The target was a 4-oxalocrotonate tautomerase-like domain-containing protein from Burkholderiaceae.

Target sequence: MPTLEVYLPQGHADDRKASLIQGLTQATVDAIGAPAESVRILLSELPATNIGLGGKLTPAGLPVIIAILIAGRTDAQKEALIAALSETSVAVLDVPLQATRVIIKDIPNTSFGLGGQTARALGR

Starting nanobody, numbered sequentially along the chain: QLQLVESGGGLVQAGGSMRLSCAASGTISSLLMGWHRQAPGKQRELVAKILYGATLYDDSVKGRFTISRDNTKNTVYLQMNSLKVEDTAVYYCAATNLRGGRKTYWGQGTQVTVSS

A model of the two together, with the target as the first chain:
């Protein structure tokens, strides 16, 4: 049940953001086999004054994607996920590939809650 | 080396519909696929693009055109509804490998003519 925190600059039209959500969802499905309905995406838009790179304010420090996964995916799946999320960001946001940053956080199934129960208690 | 072949173009009356197909000679699942068009005397322009489930459209076609793909058939489609005379152009399929230095492969194009 992947959760993606996506940081992007302000200024993209709503239909572009909708396309980003659709593309990042399918990229996650293809890369790691998660069901599409289990992929949760949160978009956070930042003004240029809130984006730093190398000690300077610049929108070039985004996008950044933090992908939170229940542990157990292989290195090959993680490589595929990083590539697919980065490519989707390039295609939708018109940024250079080298501006994309994807961070995968593996968490134990005891640290993921659904409906007030841990994923471990739910058999996940 | 990747080859793209468009089909489905022709003559259609304004207000009508048409579906274009682009058959690829190889796997397209990780490629940025797109349709571009070039009207007489104009520059080639992006119409629609798709990567995974992300779709983007030129403003002039939003709500009328739909891009889709079938990765098992290595085929990309453009469904064109509510066609206008200004949609008359040669339509080109394009494939871009974003990991491979953004190399773009082009088809030969298919003519779409919208009559009033």

All structures and effects on binding described here were computed, and none was measured in an experiment.

Trial 1 made L56V in the nanobody's CDR2. With it in place, predicted binding rose, and the variant became the incumbent, the design on which further substitutions were made. Leucine had rested against target R16 and V92, whereas the shorter valine kept only R16 in this model. A smaller hydrophobic side chain may have fitted more easily, though the contacts alone did not explain the gain.

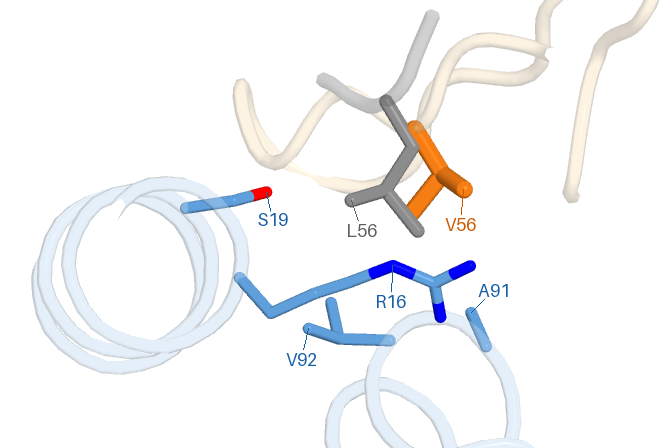
L56V near target R16, S19, A91 and V92, with the old side chain gray, the new one orange and target residues blue. Here and below, any dashes link polar atoms that lie close in one sampled model; the discussion ignores those that don't recur across predictions.

When trial 2 introduced L51R+L98H+R99N across CDR2 and CDR3, the complex was predicted to be far weaker, and the incumbent stayed. Binder L51 had lain against target E87 and A91, and binder L98 against E87 and V90, while binder R99 met A83 and formed a salt bridge with E87. The variant could not be placed reliably. Replacing two hydrophobic side chains and a charge partner along one target helix was probably too much at once.

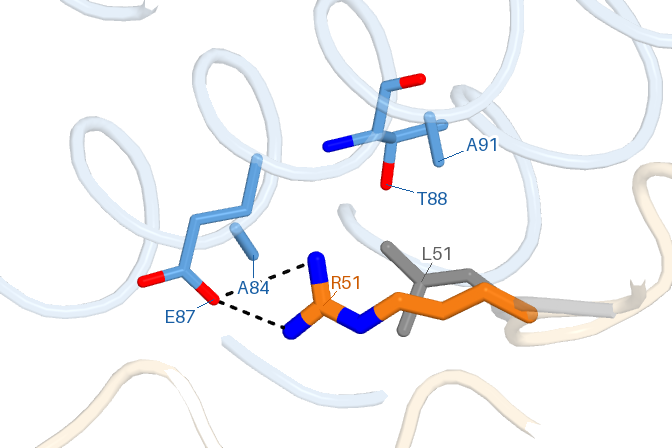
L51R beside target A84, E87, T88 and A91.

When Y52I was modeled in CDR2 for trial 3, the complex was destabilized, so tyrosine was retained. Its ring had spanned target Q26, A27 and D30 on one helix and A84 on another. Isoleucine reached only Q26 and A27, suggesting that a branched aliphatic group suited this surface less well than a flat ring.

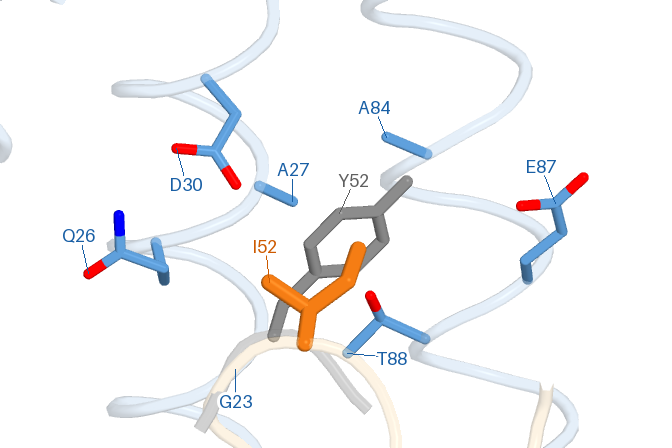
Y52I among target Q26, A27, D30 and A84.

With L51I+L98E+R99H in place for trial 4, predicted binding stayed about level, and the incumbent was kept. Binder I51 traded target A91 for T88, binder E98 lost V90, and binder H99 gave up A83 and the salt bridge. All three still contacted target E87. The salt bridge thus appeared dispensable in this combination, although offsetting effects could not be excluded.

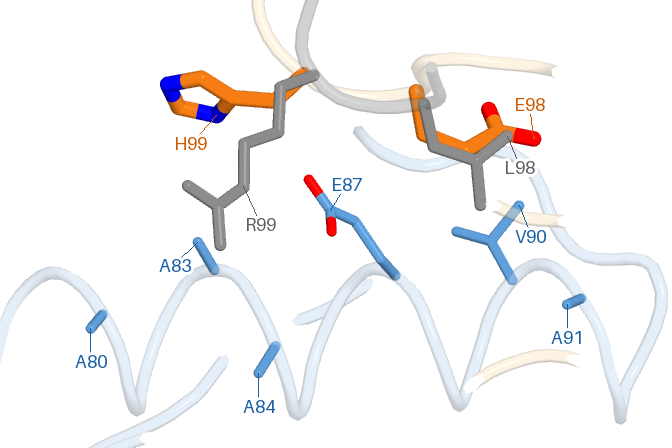
R99H and L98E along target A83, E87 and V90.

Trial 5 introduced K49V+Y52F+R102K, which gave a weaker predicted complex and was dropped. In CDR2, K49 had formed a salt bridge with target D94 and a hydrogen bond to the backbone of target A91, and valine could make neither. Binder L32 also lost its contact with A91. Phenylalanine preserved the tyrosine's packing, while the CDR3 substitution at 102 removed only a glancing contact with target V90. Losing K49 was the likeliest cause, but it was not tested alone.

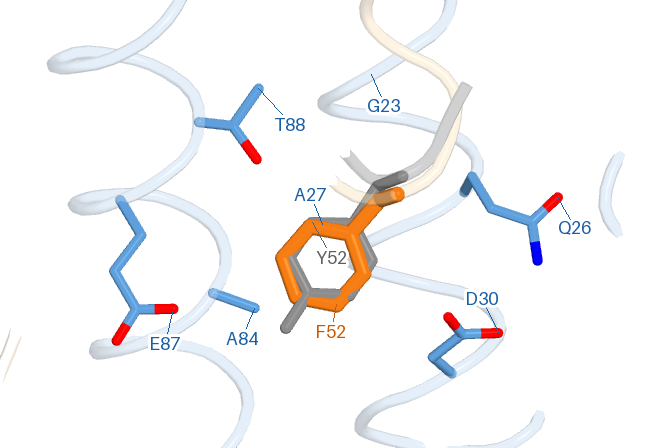
Y52F facing target Q26, A27, D30 and A84.

When S30R+Y52H was modeled in trial 6, the complex was essentially unaffected, and the pair was not adopted. Position 30 in CDR1 only grazed target E87 with either side chain. Binder H52 kept just target A27, so lost packing at this position did not always bring a penalty. Perhaps the flat histidine ring was an adequate substitute, or the arginine compensated.

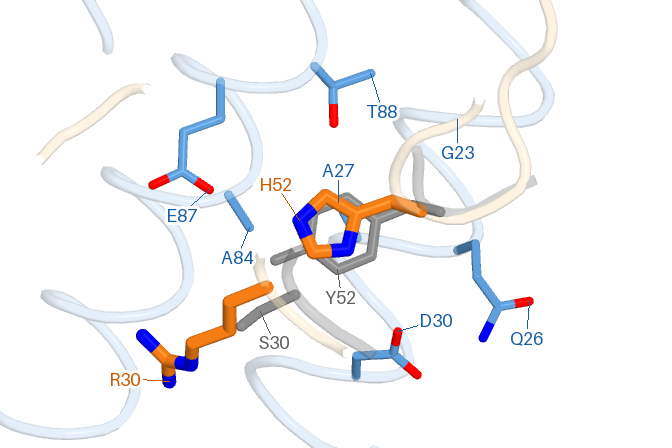
Y52H and S30R with target Q26, A27, D30 and E87.

With Y52W+V56D+R99V in place for trial 7, predicted binding fell sharply, leaving the incumbent unchanged. No trustworthy bound arrangement emerged. The substitutions enlarged the ring facing target A27, put a charge on the side chain that had leaned on target R16, and removed the salt-bridge partner of target E87. Any of these could have contributed.

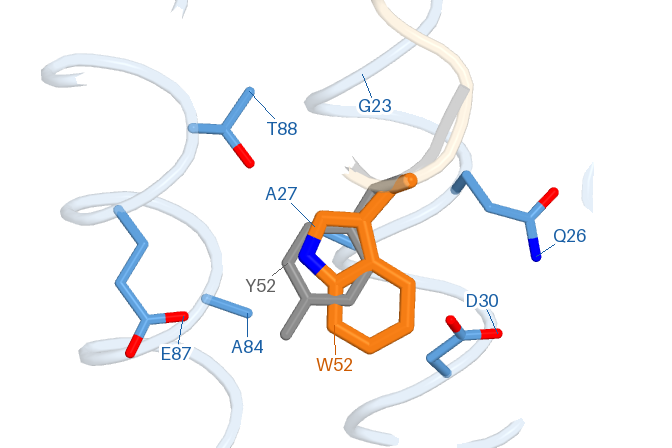
Y52W, with the variant laid onto the earlier design's pose, near target Q26, A27, D30 and A84.

When trial 8 introduced Y52L+L98F, the computed complex was weaker, and both were discarded. Like isoleucine before it, binder L52 held target Q26 and A27 but missed D30 and A84. Binder F98 kept target E87 and V90, although neighboring R99 lost target A83. The resemblance to trial 3 suggested that an aliphatic residue at 52 was again a liability.

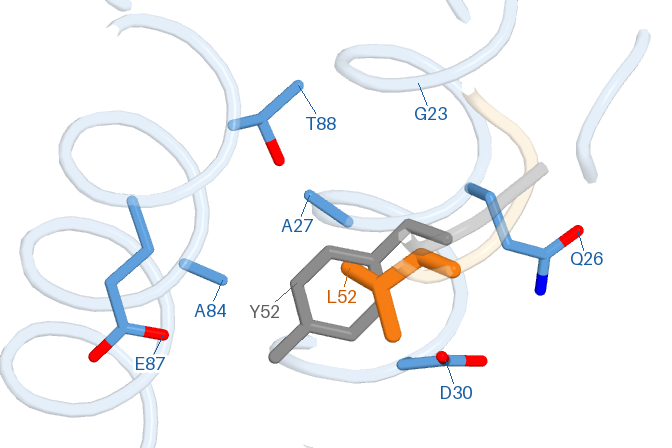
Y52L among target Q26, A27, D30 and A84.

When S30H+L32I was modeled in CDR1 for trial 9, the complex was stabilized, and this variant became the incumbent. Binder H30 brushed target E87 as serine had, and binder I32 sat against target A91 as leucine had. Binder R99 even lost target A83. The contacts offered no clear explanation, though the β-branched isoleucine may have fitted the small alanine more snugly.

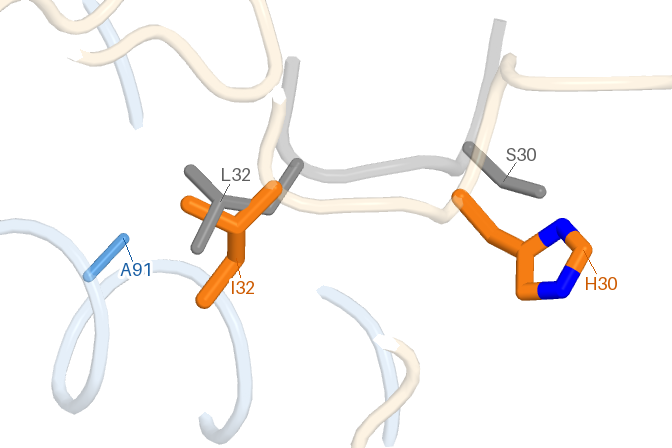
L32I and S30H with target A91.

With H30G+I32L in place for trial 10, predicted binding fell, so H30 and I32 stayed. Glycine remained at the fringe of target E87, while the restored leucine made only faint contact with target A91. Looser packing or a more flexible CDR1 could have been responsible.

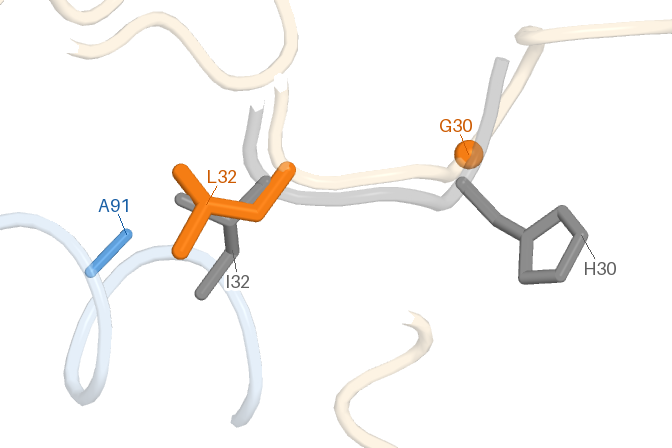
I32L and H30G with target A91.

When trial 11 introduced T96I+N97R+T104D in CDR3, the predicted complex was tighter, and all three entered the incumbent. None of these positions made lasting contact with the target before or after. Elsewhere, binder Y52 recovered a hydrogen bond to target E87 seen in the starting design, and binder R99 regained target A83. The effect was probably indirect, perhaps through the shape of the loop, and could not be assigned to one substitution.

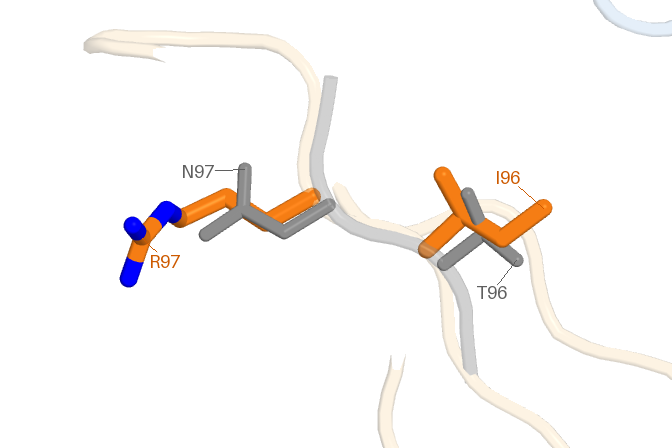
T96I and N97R, with no target residue near enough to be drawn.

When G53Y was modeled in CDR2 for trial 12, the complex was destabilized, and glycine was kept. It had only skimmed target Q22, whereas tyrosine settled against target Q26, and binder A54 gained contact with target S19. However, binder Y52 lost its hydrogen bond to target E87. Added contact was no guarantee of improvement, possibly because the bulky ring displaced the loop.

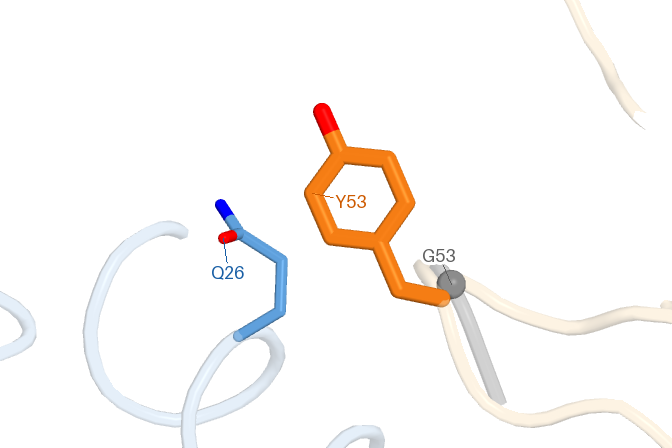
G53Y beside target Q26.

With A54I+L98V in place for trial 13, predicted binding dropped steeply, and the pair was rejected. In CDR2, A54 had sat lightly near target S19, G23 and V92, and isoleucine now pressed on G23. Binder V98 kept target E87 but exchanged V90 for L97. Binder I32 and K49 gained packing against target V90 and A91, respectively, yet binder Y52 lost Q26, A27 and D30. The pattern suggested that the nanobody had shifted away from one helix, perhaps pushed by the extra bulk at 54.

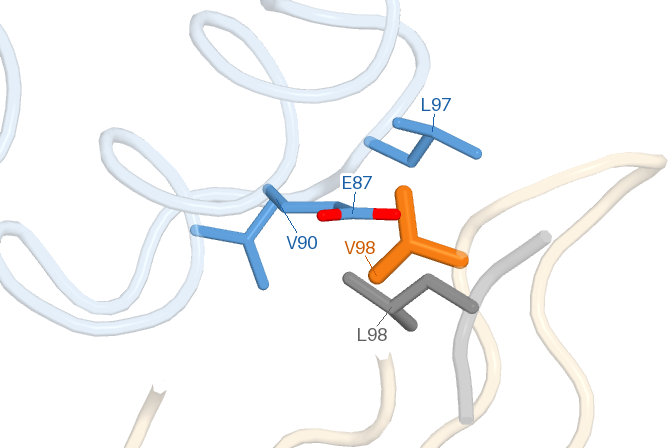
L98V near target E87, V90 and L97.

Trial 14 introduced A54L+L98N+R99K, and the complex was predicted to be much weaker, so the incumbent stood. The binding orientation was too uncertain for new contacts to be read. As in trial 13, position 54 had grown where it faced target G23, and the leucine against target E87 and V90 had been replaced. Crowding and lost hydrophobic contact were both plausible, while lysine at least preserved the charge at 99.

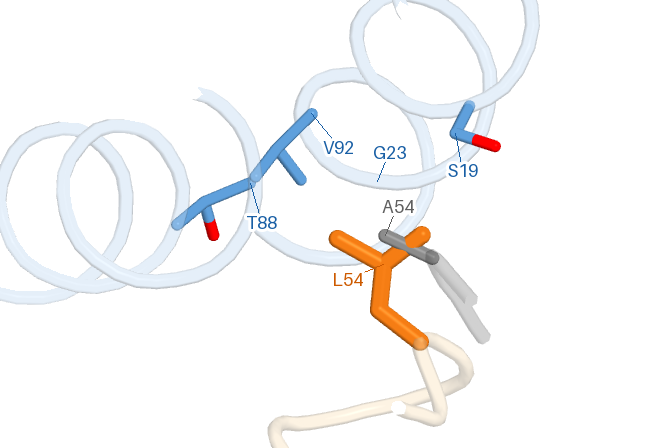
A54L near target S19, G23, T88 and V92.

When G53A was modeled in trial 15, the complex was about as stable as before, and the incumbent was retained. The added methyl group met target Q22 and Q26, while the hydrogen bond from binder Y52 to target E87 disappeared. Since G53Y had broken the same bond, its penalty more likely reflected side-chain size than that loss alone.

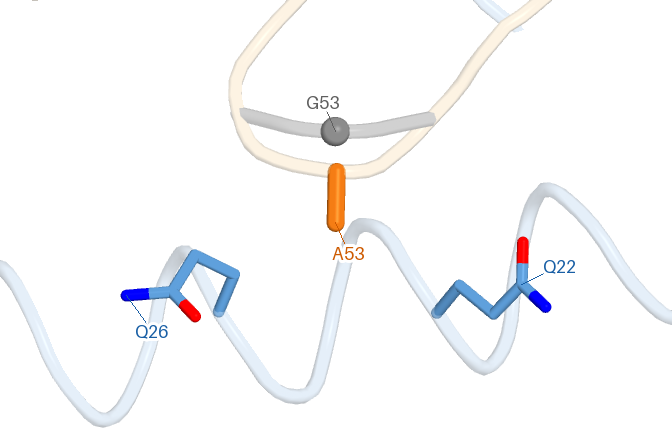
G53A beside target Q22 and Q26.

Trial 16 repeated H30G+I32L, now alongside the altered CDR3, and predicted binding again fell, so neither was kept. This time binder L32 stayed against target A91, and position 30 still only grazed target E87. The looser packing in trial 10 therefore could not explain both results. Flexibility from glycine remained a possibility, but the substitutions were never separated.

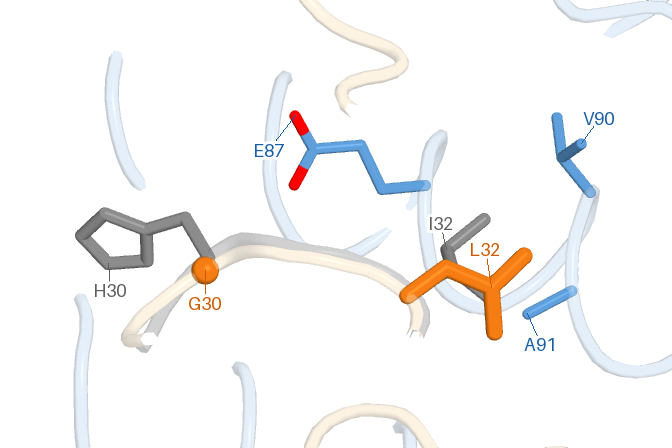
I32L and H30G with target E87, V90 and A91.

When trial 17 introduced G53A+L98H, the predicted complex was far weaker, and the incumbent remained. Binder A53 again met target Q22 and Q26, and binder Y52 again lost its hydrogen bond. Binder H98 held target V90 but lost E87, and binder R99 lost its packing against A83 and E87. Because G53A alone had been neutral, L98H was implicated, at least in this pairing. The polar ring may have unseated this stretch of CDR3.

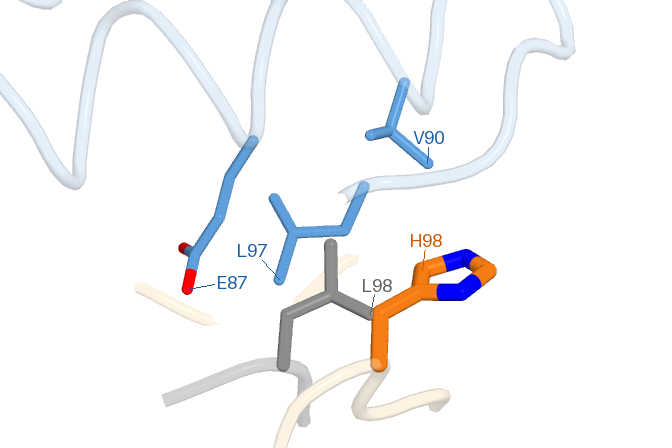
L98H near target E87, V90 and L97.

The best design was the incumbent from trial 11, carrying S30H+L32I+L56V+T96I+N97R+T104D. It was predicted to bind far better than the starting nanobody, and its interface was modeled with confidence.

Final sequence: QLQLVESGGGLVQAGGSMRLSCAASGTISHLIMGWHRQAPGKQRELVAKILYGATVYDDSVKGRFTISRDNTKNTVYLQMNSLKVEDTAVYYCAAIRLRGGRKDYWGQGTQVTVSS

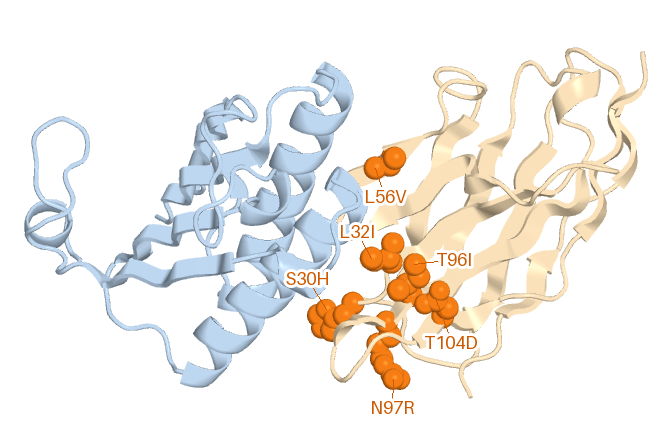
The whole final complex, with the target pale blue, the binder pale orange and side chains that differ from the start as orange spheres.

Overall, the predictions favored a binder that laid hydrophobic side chains along the target's helices and flanked them with polar contacts. Binder I32, L51 and L98 together covered target E87, V90 and A91, and the compact binder V56 met target R16 and, in the final model, V92. Binder Y52 spanned two helices with its ring and hydrogen-bonded to target E87. Positive side chains at binder K49, framework K62 and R99 paired with target D94, D15 and E87, respectively, and binder T55 made a backbone hydrogen bond with target S19. T55 and K62 were never varied, and R99 was replaceable in one combination.

The predictions also favored H30 with I32 in CDR1, and I96, R97 and D104 together in CDR3, so positions at or beyond the edge of the interface were worth exploring. They favored keeping binder position 53 small, and probably 54 as well. They disfavored aliphatic residues at 52, histidine at 98, G30 paired with L32 and, less certainly, removal of the lysine at 49.